Nanobody variants against the dehydrogenase YdfG

The surface covered by the binder is mostly loop, with a few helix and strand residues and part of the C-terminal tail. It belongs to YdfG, an NADP-dependent 3-hydroxy acid dehydrogenase, and the binder is a nanobody of 119 residues. All structures and binding outcomes here come from computation, and none is measured.

Target: MTSTTTPPQTSTETSTDTSATGRTGLGTVLITGGSSGLGAATVQAVLAAGGTPLVLDLARPSADLPEGAYAEVDLSDPRAAEQAVRDVVEANGGRLDGVLTAAGIDFPAPLDGIDGPSWEKIVMVNLFGTAAVARAALPYLKASHGRIVTVASTLGIKAVGDATAYCASKFGVVGFTRSLAAETAGQIGVTLLIPGGMHTHFFDDRDAQYKPGADAVLNRPEDTAAAVVFALSQPAGCEVRELVVASSVETSWP

Starting nanobody: QVQLAETGGGLVQPGGARTLSCAASESVSSMYAMGWYRQAPGKPRELVAEIQDDGDTKYGDSLKGRFTISRDNAANTVNLQMNNLAPEDTALYYCNALREIAMELYSYWGQGTQVTVSS

Computed backbone of the complex, before any changes:
């Protein structure tokens, strides 16, 4: 009785395209919100790992990317988001190995202090934009046995005041991601990322009041991006399902 | 853009009690966490107490049992009750607030209020 006489090469890849690094390579990774914050840090982490980032963002990324690797898109328009995914993937070889949906917005206000269109836009970008990108990416990810990382927040698990739309959208991303993982089991990898607070901007407006230097409870977005790359790089059959990345002194989760 | 104002400092005798109050320009219920820190002359700033969005609290190791942090949503303040004060509690006490906006965590500090425990 033979147990394992030859380790199988499970790759079905016959392409001559050298942009794919085989089974251990990161491949082509689509990043929404790739021009700032976690998204931009992930663009850099993908480049450093030998992958090929594709960026969807309203603003142009600062990274020096090849022509056609960036598409300007408003993620509050789900049909435009879907088309931008297809267009950017097809312009770059038609293969997609990973996705990070890092785009997100917020406008803090009590419910009776935010106008309806502004409230709705938060949900459209954070939740509907995530779903639209995932929907358009799904055929490509199934073909490559690729992986998607969605981005919630600690405010997708717990709620604070003045954040009804943001919390609704991030709680919605948690539910969306878990349902997607269940229905695609064995076909793609699905990871829910729950980041704690990150330092993506300096503390502006210190001119009126100097504050003594104390270490803020912040991760660098580069540390969170390294965790994203880890989740995207797992071998076949291994899947990071949920990933909480926070400062070691932050106690808000769980 | 969040402004914090501490009150309640001053001179107190050993064994005495004092309540510090931190008023915020934004709703305290919208904060990820709020807390009190202190700094004695020539020493690093240290955590005194922290209260999180769900009401969970954390205290500096030497301060548990003597100090209590609480949030008052109606007054829009975070308060620190200090009991059995000793000269080693003499410090400048700072209010801190952490606010998460779109996955970015912003840290805000007050100007501080002096607590002096006479010997």
């Amino acid at each position: 009785m033979t147990s394992t006489t030859t380790p199988p090469q499970t790759s079905t890849e016959t392409s001559t395209d050298t942009s794919a690094t085989g089974r251990t390579g990161l491949g082509t990774v689509l990043i929404t919100g790739g021009s700032s914050g976690l998204g931009a840090a992930t663009v850099q982490a993908v480049l450093a790992a030998g992958g090929t980032p594709l960026v969807l963002d309203l603003a142009r990324p600062s990274a020096d990317l090849p022509e056609g690797a960036y598409a300007e898109v408003d993620l509050s328009d789900p049909r435009a988001a879907e088309q931008a995914v297809r267009d950017v993937v097809e312009a770059n070889g038609g293969r997609l190995d990973g996705v990070l949906t890092a785009a997100g917005i917020d406008f803090p206000a009590p419910l009776d202090g935010i106008d309806g269109p502004s409230w709705e836009k938060i949900v459209m970008v954070n939740l509907f934009g995530t779903a639209a990108v995932a929907r358009a990416a799904l055929p490509y990810l199934k073909a490559s046995h690729g992986r998607i990382v969605t981005v919630a927040s600690t405010l997708g698990i717990k709620a604070v005041g003045d954040a009804t739309a943001y919390c609704a959208s991030k709680f919605g991303v948690v539910g969306f991601t878990r349902s997607l993982a269940a229905e695609t089991a064995g076909q793609i990898g699905v990871t829910l990322l729950i980041p704690g607070g990150m330092h993506t901007h300096f503390f502006d407006d210190r001119d009126a009041q100097y504050k003594p230097g104390a270490d803020a409870v912040l991760n660098r977005p580069e540390d969170t991006a390294a965790a994203v790359v880890f989740a995207l790089s797992q071998p076949a059959g291994c899947e990071v399902r949920e990933l909480v990345v926070a400062s070691s002194v932050e106690t808000s989760w769980p | 853009q969040v402004q914090l104002a501490e009150t309640g400092g001053g001179l107190v005798q050993p064994g005495g009690a004092r309540t510090l109050s931190c008023a915020a320009s934004e709703s305290v219920s919208s904060m990820y966490a709020m807390g009190w820190y202190r700094q004695a002359p020539g020493k690093p700033r240290e955590l005194v107490a922290e209260i999180q969005d769900d009401g969970d609290t954390k205290y500096g190791d030497s301060l548990k049992g003597r100090f209590t942090i609480s949030r008052d949503n109606a007054a829009n303040t975070v308060n620190l009750q200090m009991n059995n004060l000793a000269p080693e509690d003499t410090a400048l006490y700072y209010c801190n607030a952490l606010r998460e906006i779109a996955m970015e965590l912003y840290s805000y500090w007050g100007q501080g209020t002096q607590v002096t425990v006479s010997s």

Numbering runs sequentially along each chain and follows no antibody scheme. At the start, the binder's CDR3 reaches target I105, P108, S153 to L155, Y166 and the stretch from P195 to F203. CDR1 and CDR2 meet target V160 to D162 and the tail at E250 to S252, while the framework rests near target P212. Every change is made in the binder, and each variant is built on and compared with the best design so far, the incumbent.

The first variant makes the CDR3 changes E100->D, I101->N and E104->K. E100 hydrogen-bonds to target S153 and T154 and lies against L155, I101 rests on target P108, and E104 hydrogen-bonds to target T200. Incorporating these changes is predicted to reduce affinity sharply. No reliable bound structure emerges, so new contacts cannot be read. A shorter reach, a lost nonpolar contact and a reversed charge are all plausible costs, and the starting design stays.

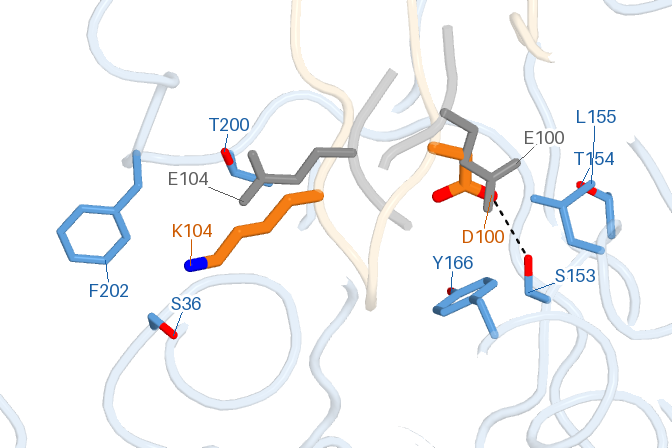
E100->D and E104->K near target S153, T154, L155 and T200, with old side chains gray, new ones orange and target residues blue. Here and below, any dashes link polar atoms that lie close in one sampled model; some don't hold up in repeat predictions, and the text doesn't count them.

Next come I101->F, Y106->V and S107->D, also in CDR3. I101 contacts target P108, Y106 leans on target F203, and S107 has no steady partner. Next to the incumbent, this variant is predicted to bind worse. Its placement is uncertain, and it is dropped. Losing the aromatic contact or putting a charge near nonpolar target residues could contribute, as could the bulk at 101.

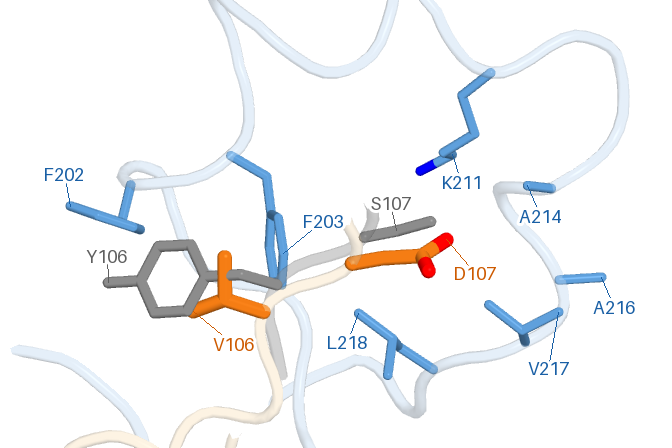
S107->D and Y106->V with target F202, F203, A214, V217 and L218.

The following variant combines D54->K in CDR2 with M103->Y and Y106->F in CDR3. D54 has no lasting contact, and Y106 lies on target F203. M103 sits against target V151, P195 and M198, its backbone hydrogen-bonding to Y166 and M198. The set is computed to be strongly unfavorable for binding, and is discarded. The model finds no dependable pose. A tyrosine may be too large for the space at 103, although the other changes cannot be excluded.

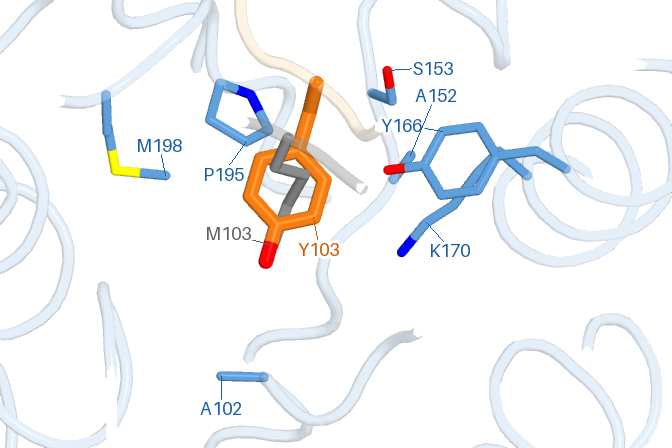
M103->Y among target A152, S153, Y166, K170, P195 and M198.

S30->N changes a CDR1 serine that sits against target D162. The S30->N mutant should, by prediction, bind the target far less avidly than the incumbent. It yields no trustworthy complex, and serine stays. Since the change stands alone, it suggests little room for a larger side chain here, or a loop shape that depends on serine.

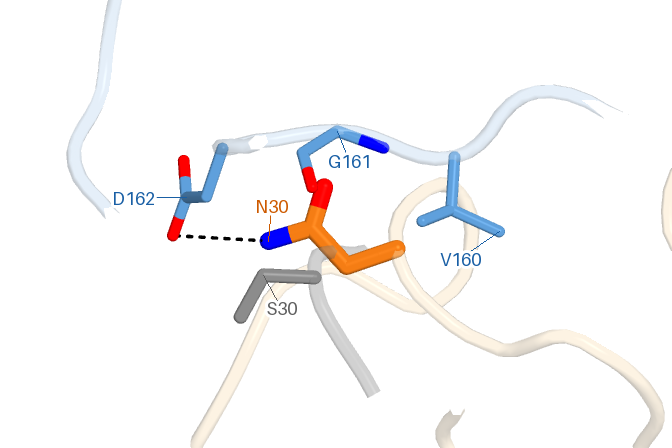
S30->N beside target V160, G161 and D162.

M103->N replaces the CDR3 methionine that fills the space by target V151, P195 and M198. Incorporating it is predicted to leave affinity about the same. The asparagine hydrogen-bonds to target S153, Y166 and the backbone of A152, while the contacts with V151 and M198 go. Elsewhere, binder R45 gains contact with target K211, and binder R99 loses its salt bridge to target D162. Polar gains seem to offset the losses, and the incumbent keeps methionine.

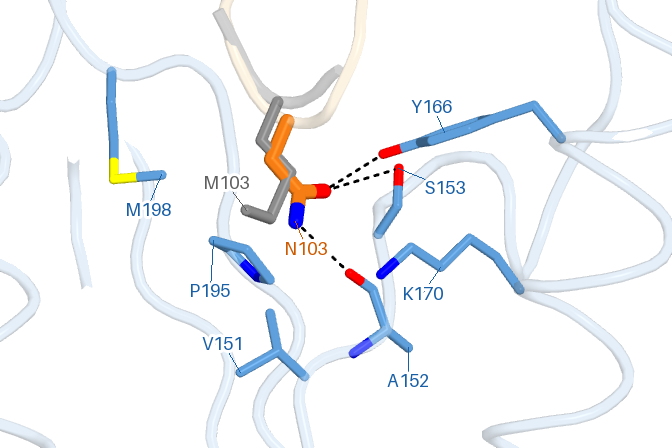
M103->N with target V151, A152, S153, Y166, P195 and M198.

Another variant joins D53->M and D56->R in CDR2 with L105->M in CDR3. D53 lies against target V160, and D56 has no regular partner. L105 rests on target G197 and shares a backbone hydrogen bond with target M198. Compared with the incumbent, this variant binds better in the prediction, and all three changes are carried forward. M53 spreads over target L155, K158 and V160, a surface that probably suits a nonpolar chain better than a carboxylate. R56 hydrogen-bonds to the backbone of target P254, though it sits near the like charge of K158. M105 keeps the leucine's contacts and also reaches target L218. The gain cannot be assigned to any one change.

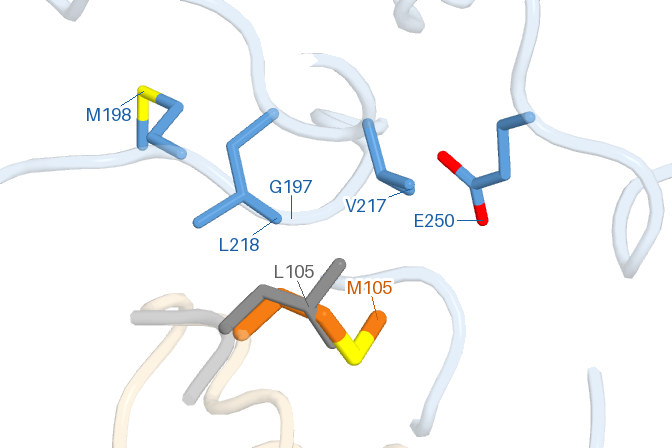
L105->M near target G197, M198, V217 and L218.

S30->D in CDR1 is then tried with I101->V and A102->V in CDR3. The old residues touch target D162, P108 and I105, respectively. The combination is predicted to be very unfavorable for binding. It has no well-defined pose and is set aside. Aspartate at 30 would face another carboxylate, and the earlier asparagine result makes this position a suspect, but either valine could also disturb the fit.

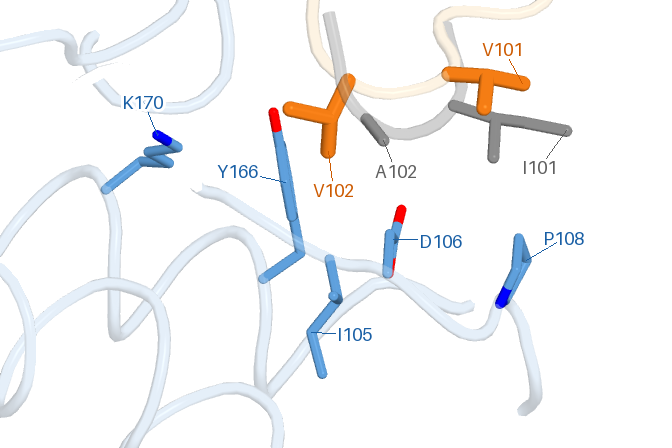
A102->V and I101->V, laid onto the earlier design's pose, with target I105, D106, P108 and Y166.

The next variant carries Q52->D in CDR2 with E100->L and M103->N in CDR3. Q52 touches target S252, E100 hydrogen-bonds to target S153 and T154 beside L155, and M103 lies against target V151 and P195. This mutant is expected to bind more avidly than the incumbent, and takes its place. D52 still touches target S252, and L100 keeps the contact with L155 while giving up the hydrogen bonds. N103 bonds to target S153 and the backbone of A152, retaining its own backbone bonds to Y166 and M198. Binder Y32 gains a hydrogen bond to target T154, and binder M53 leaves L155. Plausibly N103 and Y32 take over the glutamate's polar partners, sparing the cost of burying a charge. M103->N alone was neutral on the starting design, so any benefit from it seems to depend on its neighbors.

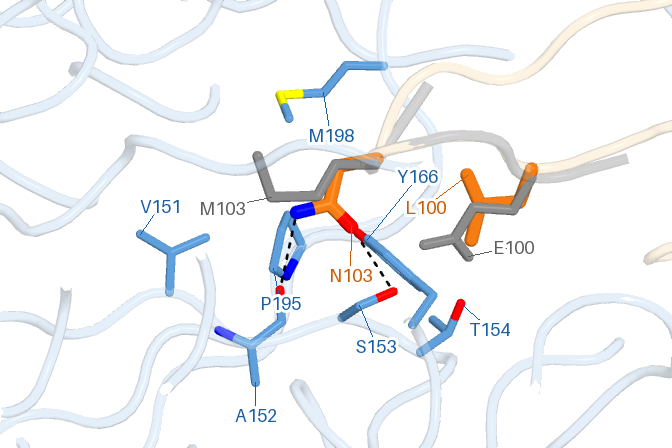
M103->N and E100->L with target A152, S153, T154, Y166 and M198.

R99->G, L100->K and S107->I all fall in CDR3. R99 forms a salt bridge with target D162, L100 lies on target L155, and S107 only grazes target F202. Incorporating them is predicted to lower affinity greatly. No convincing complex forms, and the incumbent stands. Glycine removes the salt bridge and may loosen the loop, while lysine puts a charge beside a nonpolar partner.

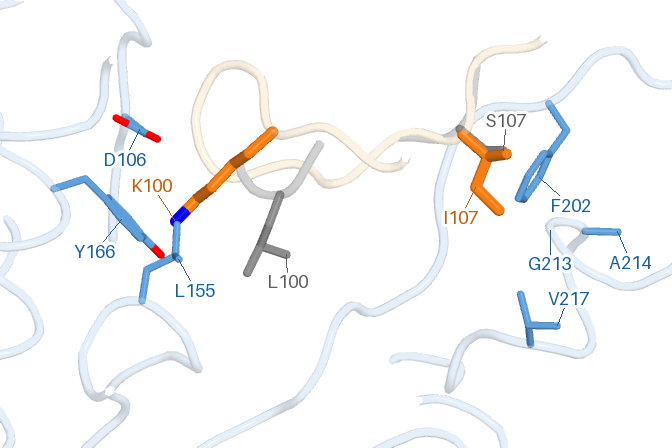
L100->K and S107->I, laid onto the earlier design's pose, with target L155, Y166, F202 and V217.

M53->Y in CDR2 comes with I101->M and S107->H in CDR3. M53 covers target K158 and V160, I101 touches target D106 and P108, and S107 brushes target F202. Next to the incumbent, the variant is modelled as binding much worse, and is not kept. Y53 adds contact with target A159 and a hydrogen bond to the backbone of S252. M101 holds only target P108, and H107 skims target F203, V217 and L218. Binder Y32 and Y106 gain contact with target S252 and F203, respectively, but the salt bridge from binder R99 to target D162 disappears. That bridge also went in the neutral M103->N variant, so the contacts do not explain a drop this large.

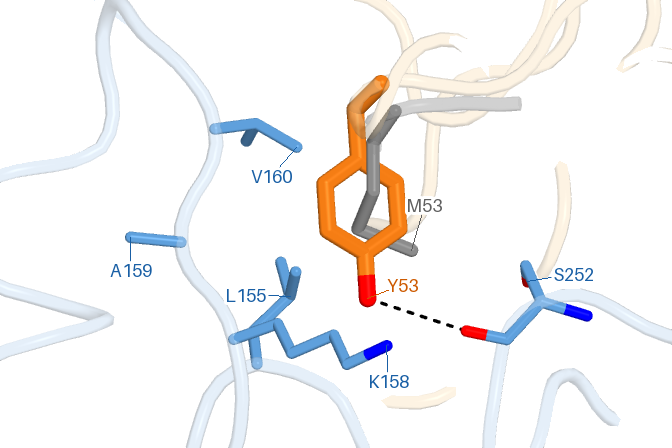
M53->Y with target L155, K158, A159, V160 and S252.

Y32->S changes a CDR1 tyrosine that lies against target T154 and E250 and hydrogen-bonds to both. The change is predicted to be highly unfavorable for binding, so tyrosine stays. Serine makes no steady contact with the target. It has a hydroxyl too, but apparently the ring is needed to fill the gap and carry that group to its partners.

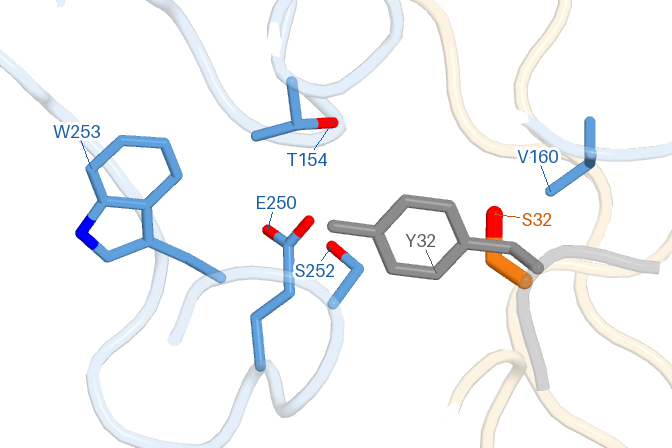
Y32->S with target T154, V160, E250, S252 and W253.

S107->Y changes the CDR3 serine that has only a glancing contact with target F202. The prediction is that this mutant should bind more avidly than the incumbent, and it becomes the new incumbent. The tyrosine settles against target H199 and P212. As the only change, it earns the credit, probably because its broad ring covers surface that serine cannot reach. Histidine, tried here among other changes, did not engage these residues.

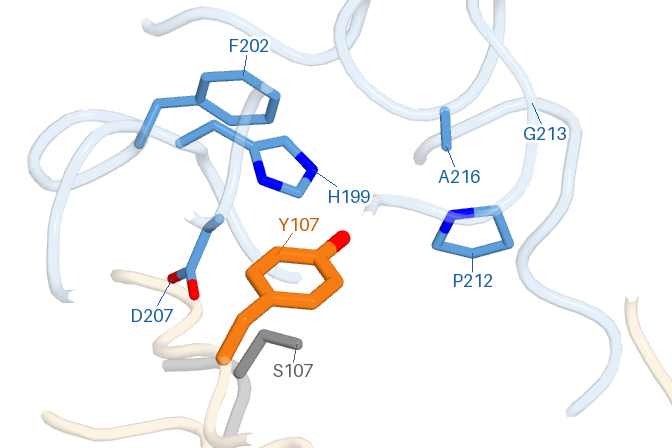
S107->Y with target H199, F202, D207 and P212.

L100->D, I101->L and Y108->R again alter CDR3. L100 rests on target L155, I101 meets target D106 and P108, and Y108 has no consistent contact. Incorporating the three is expected to reduce affinity steeply. The pose is unresolved, and none is kept. Aspartate is a poor match for target L155, although glutamate, with longer reach to S153 and T154, was accommodated here. The other changes may matter as well.

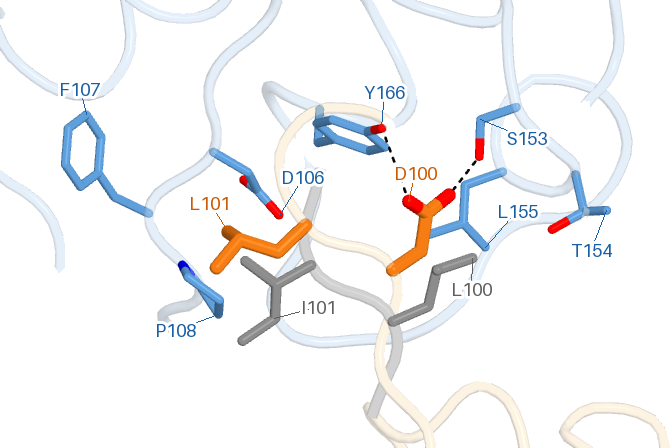
L100->D and I101->L with target D106, P108, S153, T154 and L155.

S29->F and S30->F in CDR1 are combined with M105->T in CDR3. S29 shares a backbone hydrogen bond with target G161, and S30 touches target D162. M105 lies on target G197 and H199, its backbone bonded to M198. Against the incumbent, this variant is predicted to bind far worse. It cannot be placed with confidence and is dropped. The rings may crowd a close approach to the target, consistent with the other replacements at 30, and threonine may cover less surface than methionine.

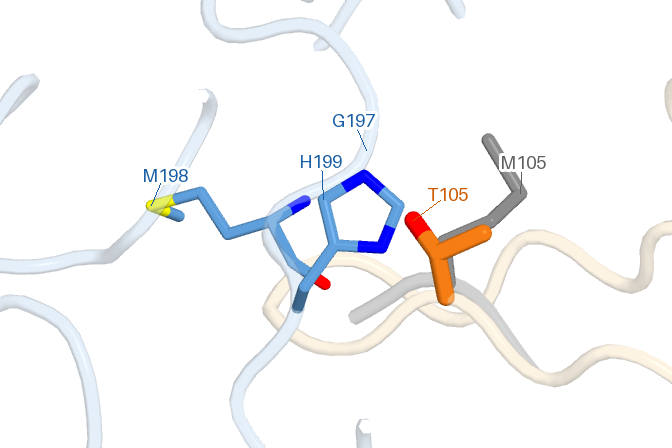
M105->T, laid onto the earlier design's pose, with target G197, M198 and H199.

The best design overall is the S107->Y variant, which also carries Q52->D, D53->M, D56->R, E100->L, M103->N and L105->M. It is predicted to bind far better than the start, with a confidently modelled interface.

Final nanobody: QVQLAETGGGLVQPGGARTLSCAASESVSSMYAMGWYRQAPGKPRELVAEIDMDGRTKYGDSLKGRFTISRDNAANTVNLQMNNLAPEDTALYYCNALRLIANEMYYYWGQGTQVTVSS

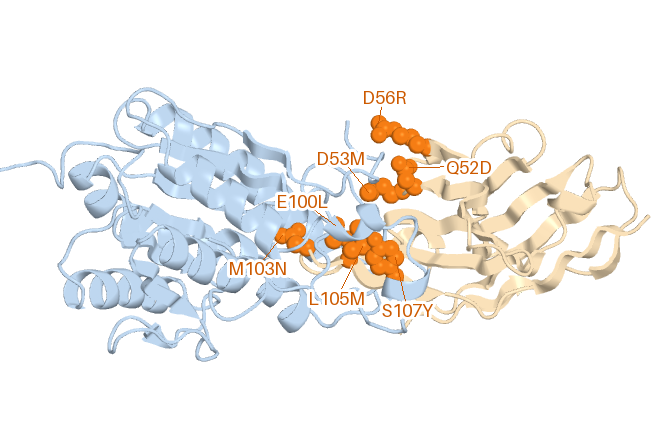
The whole final complex, with the target pale blue, the binder pale orange and side chains that differ from the start as orange spheres.

The predictions favor a binder whose CDR3 is anchored by backbone hydrogen bonds from 103 and 105 to target M198. Position 103 takes either methionine or an asparagine that bonds to target A152, S153 and Y166. The clearest side-chain preferences, each from a single change, are a small serine at 30 beside target D162, tyrosine at 32 spanning target T154 and E250, and tyrosine at 107 on target H199 and P212.

With less certainty, because they come from combined changes, the predictions favor nonpolar chains at binder 53 on target K158 and V160, at 100 on target L155, and at 105 along target G197 and H199. Binder I101 and A102 are worth keeping against target P108 and I105, since every variant that replaced them fared worse, though never through that change alone. The best model also pairs binder R99 with target D162, binder D54 with target K158, and binder E104 with target T200. The predictions argue against enlarging 30 or shrinking 32 and, more tentatively, against a bulky ring at 103 or aspartate or lysine at 100.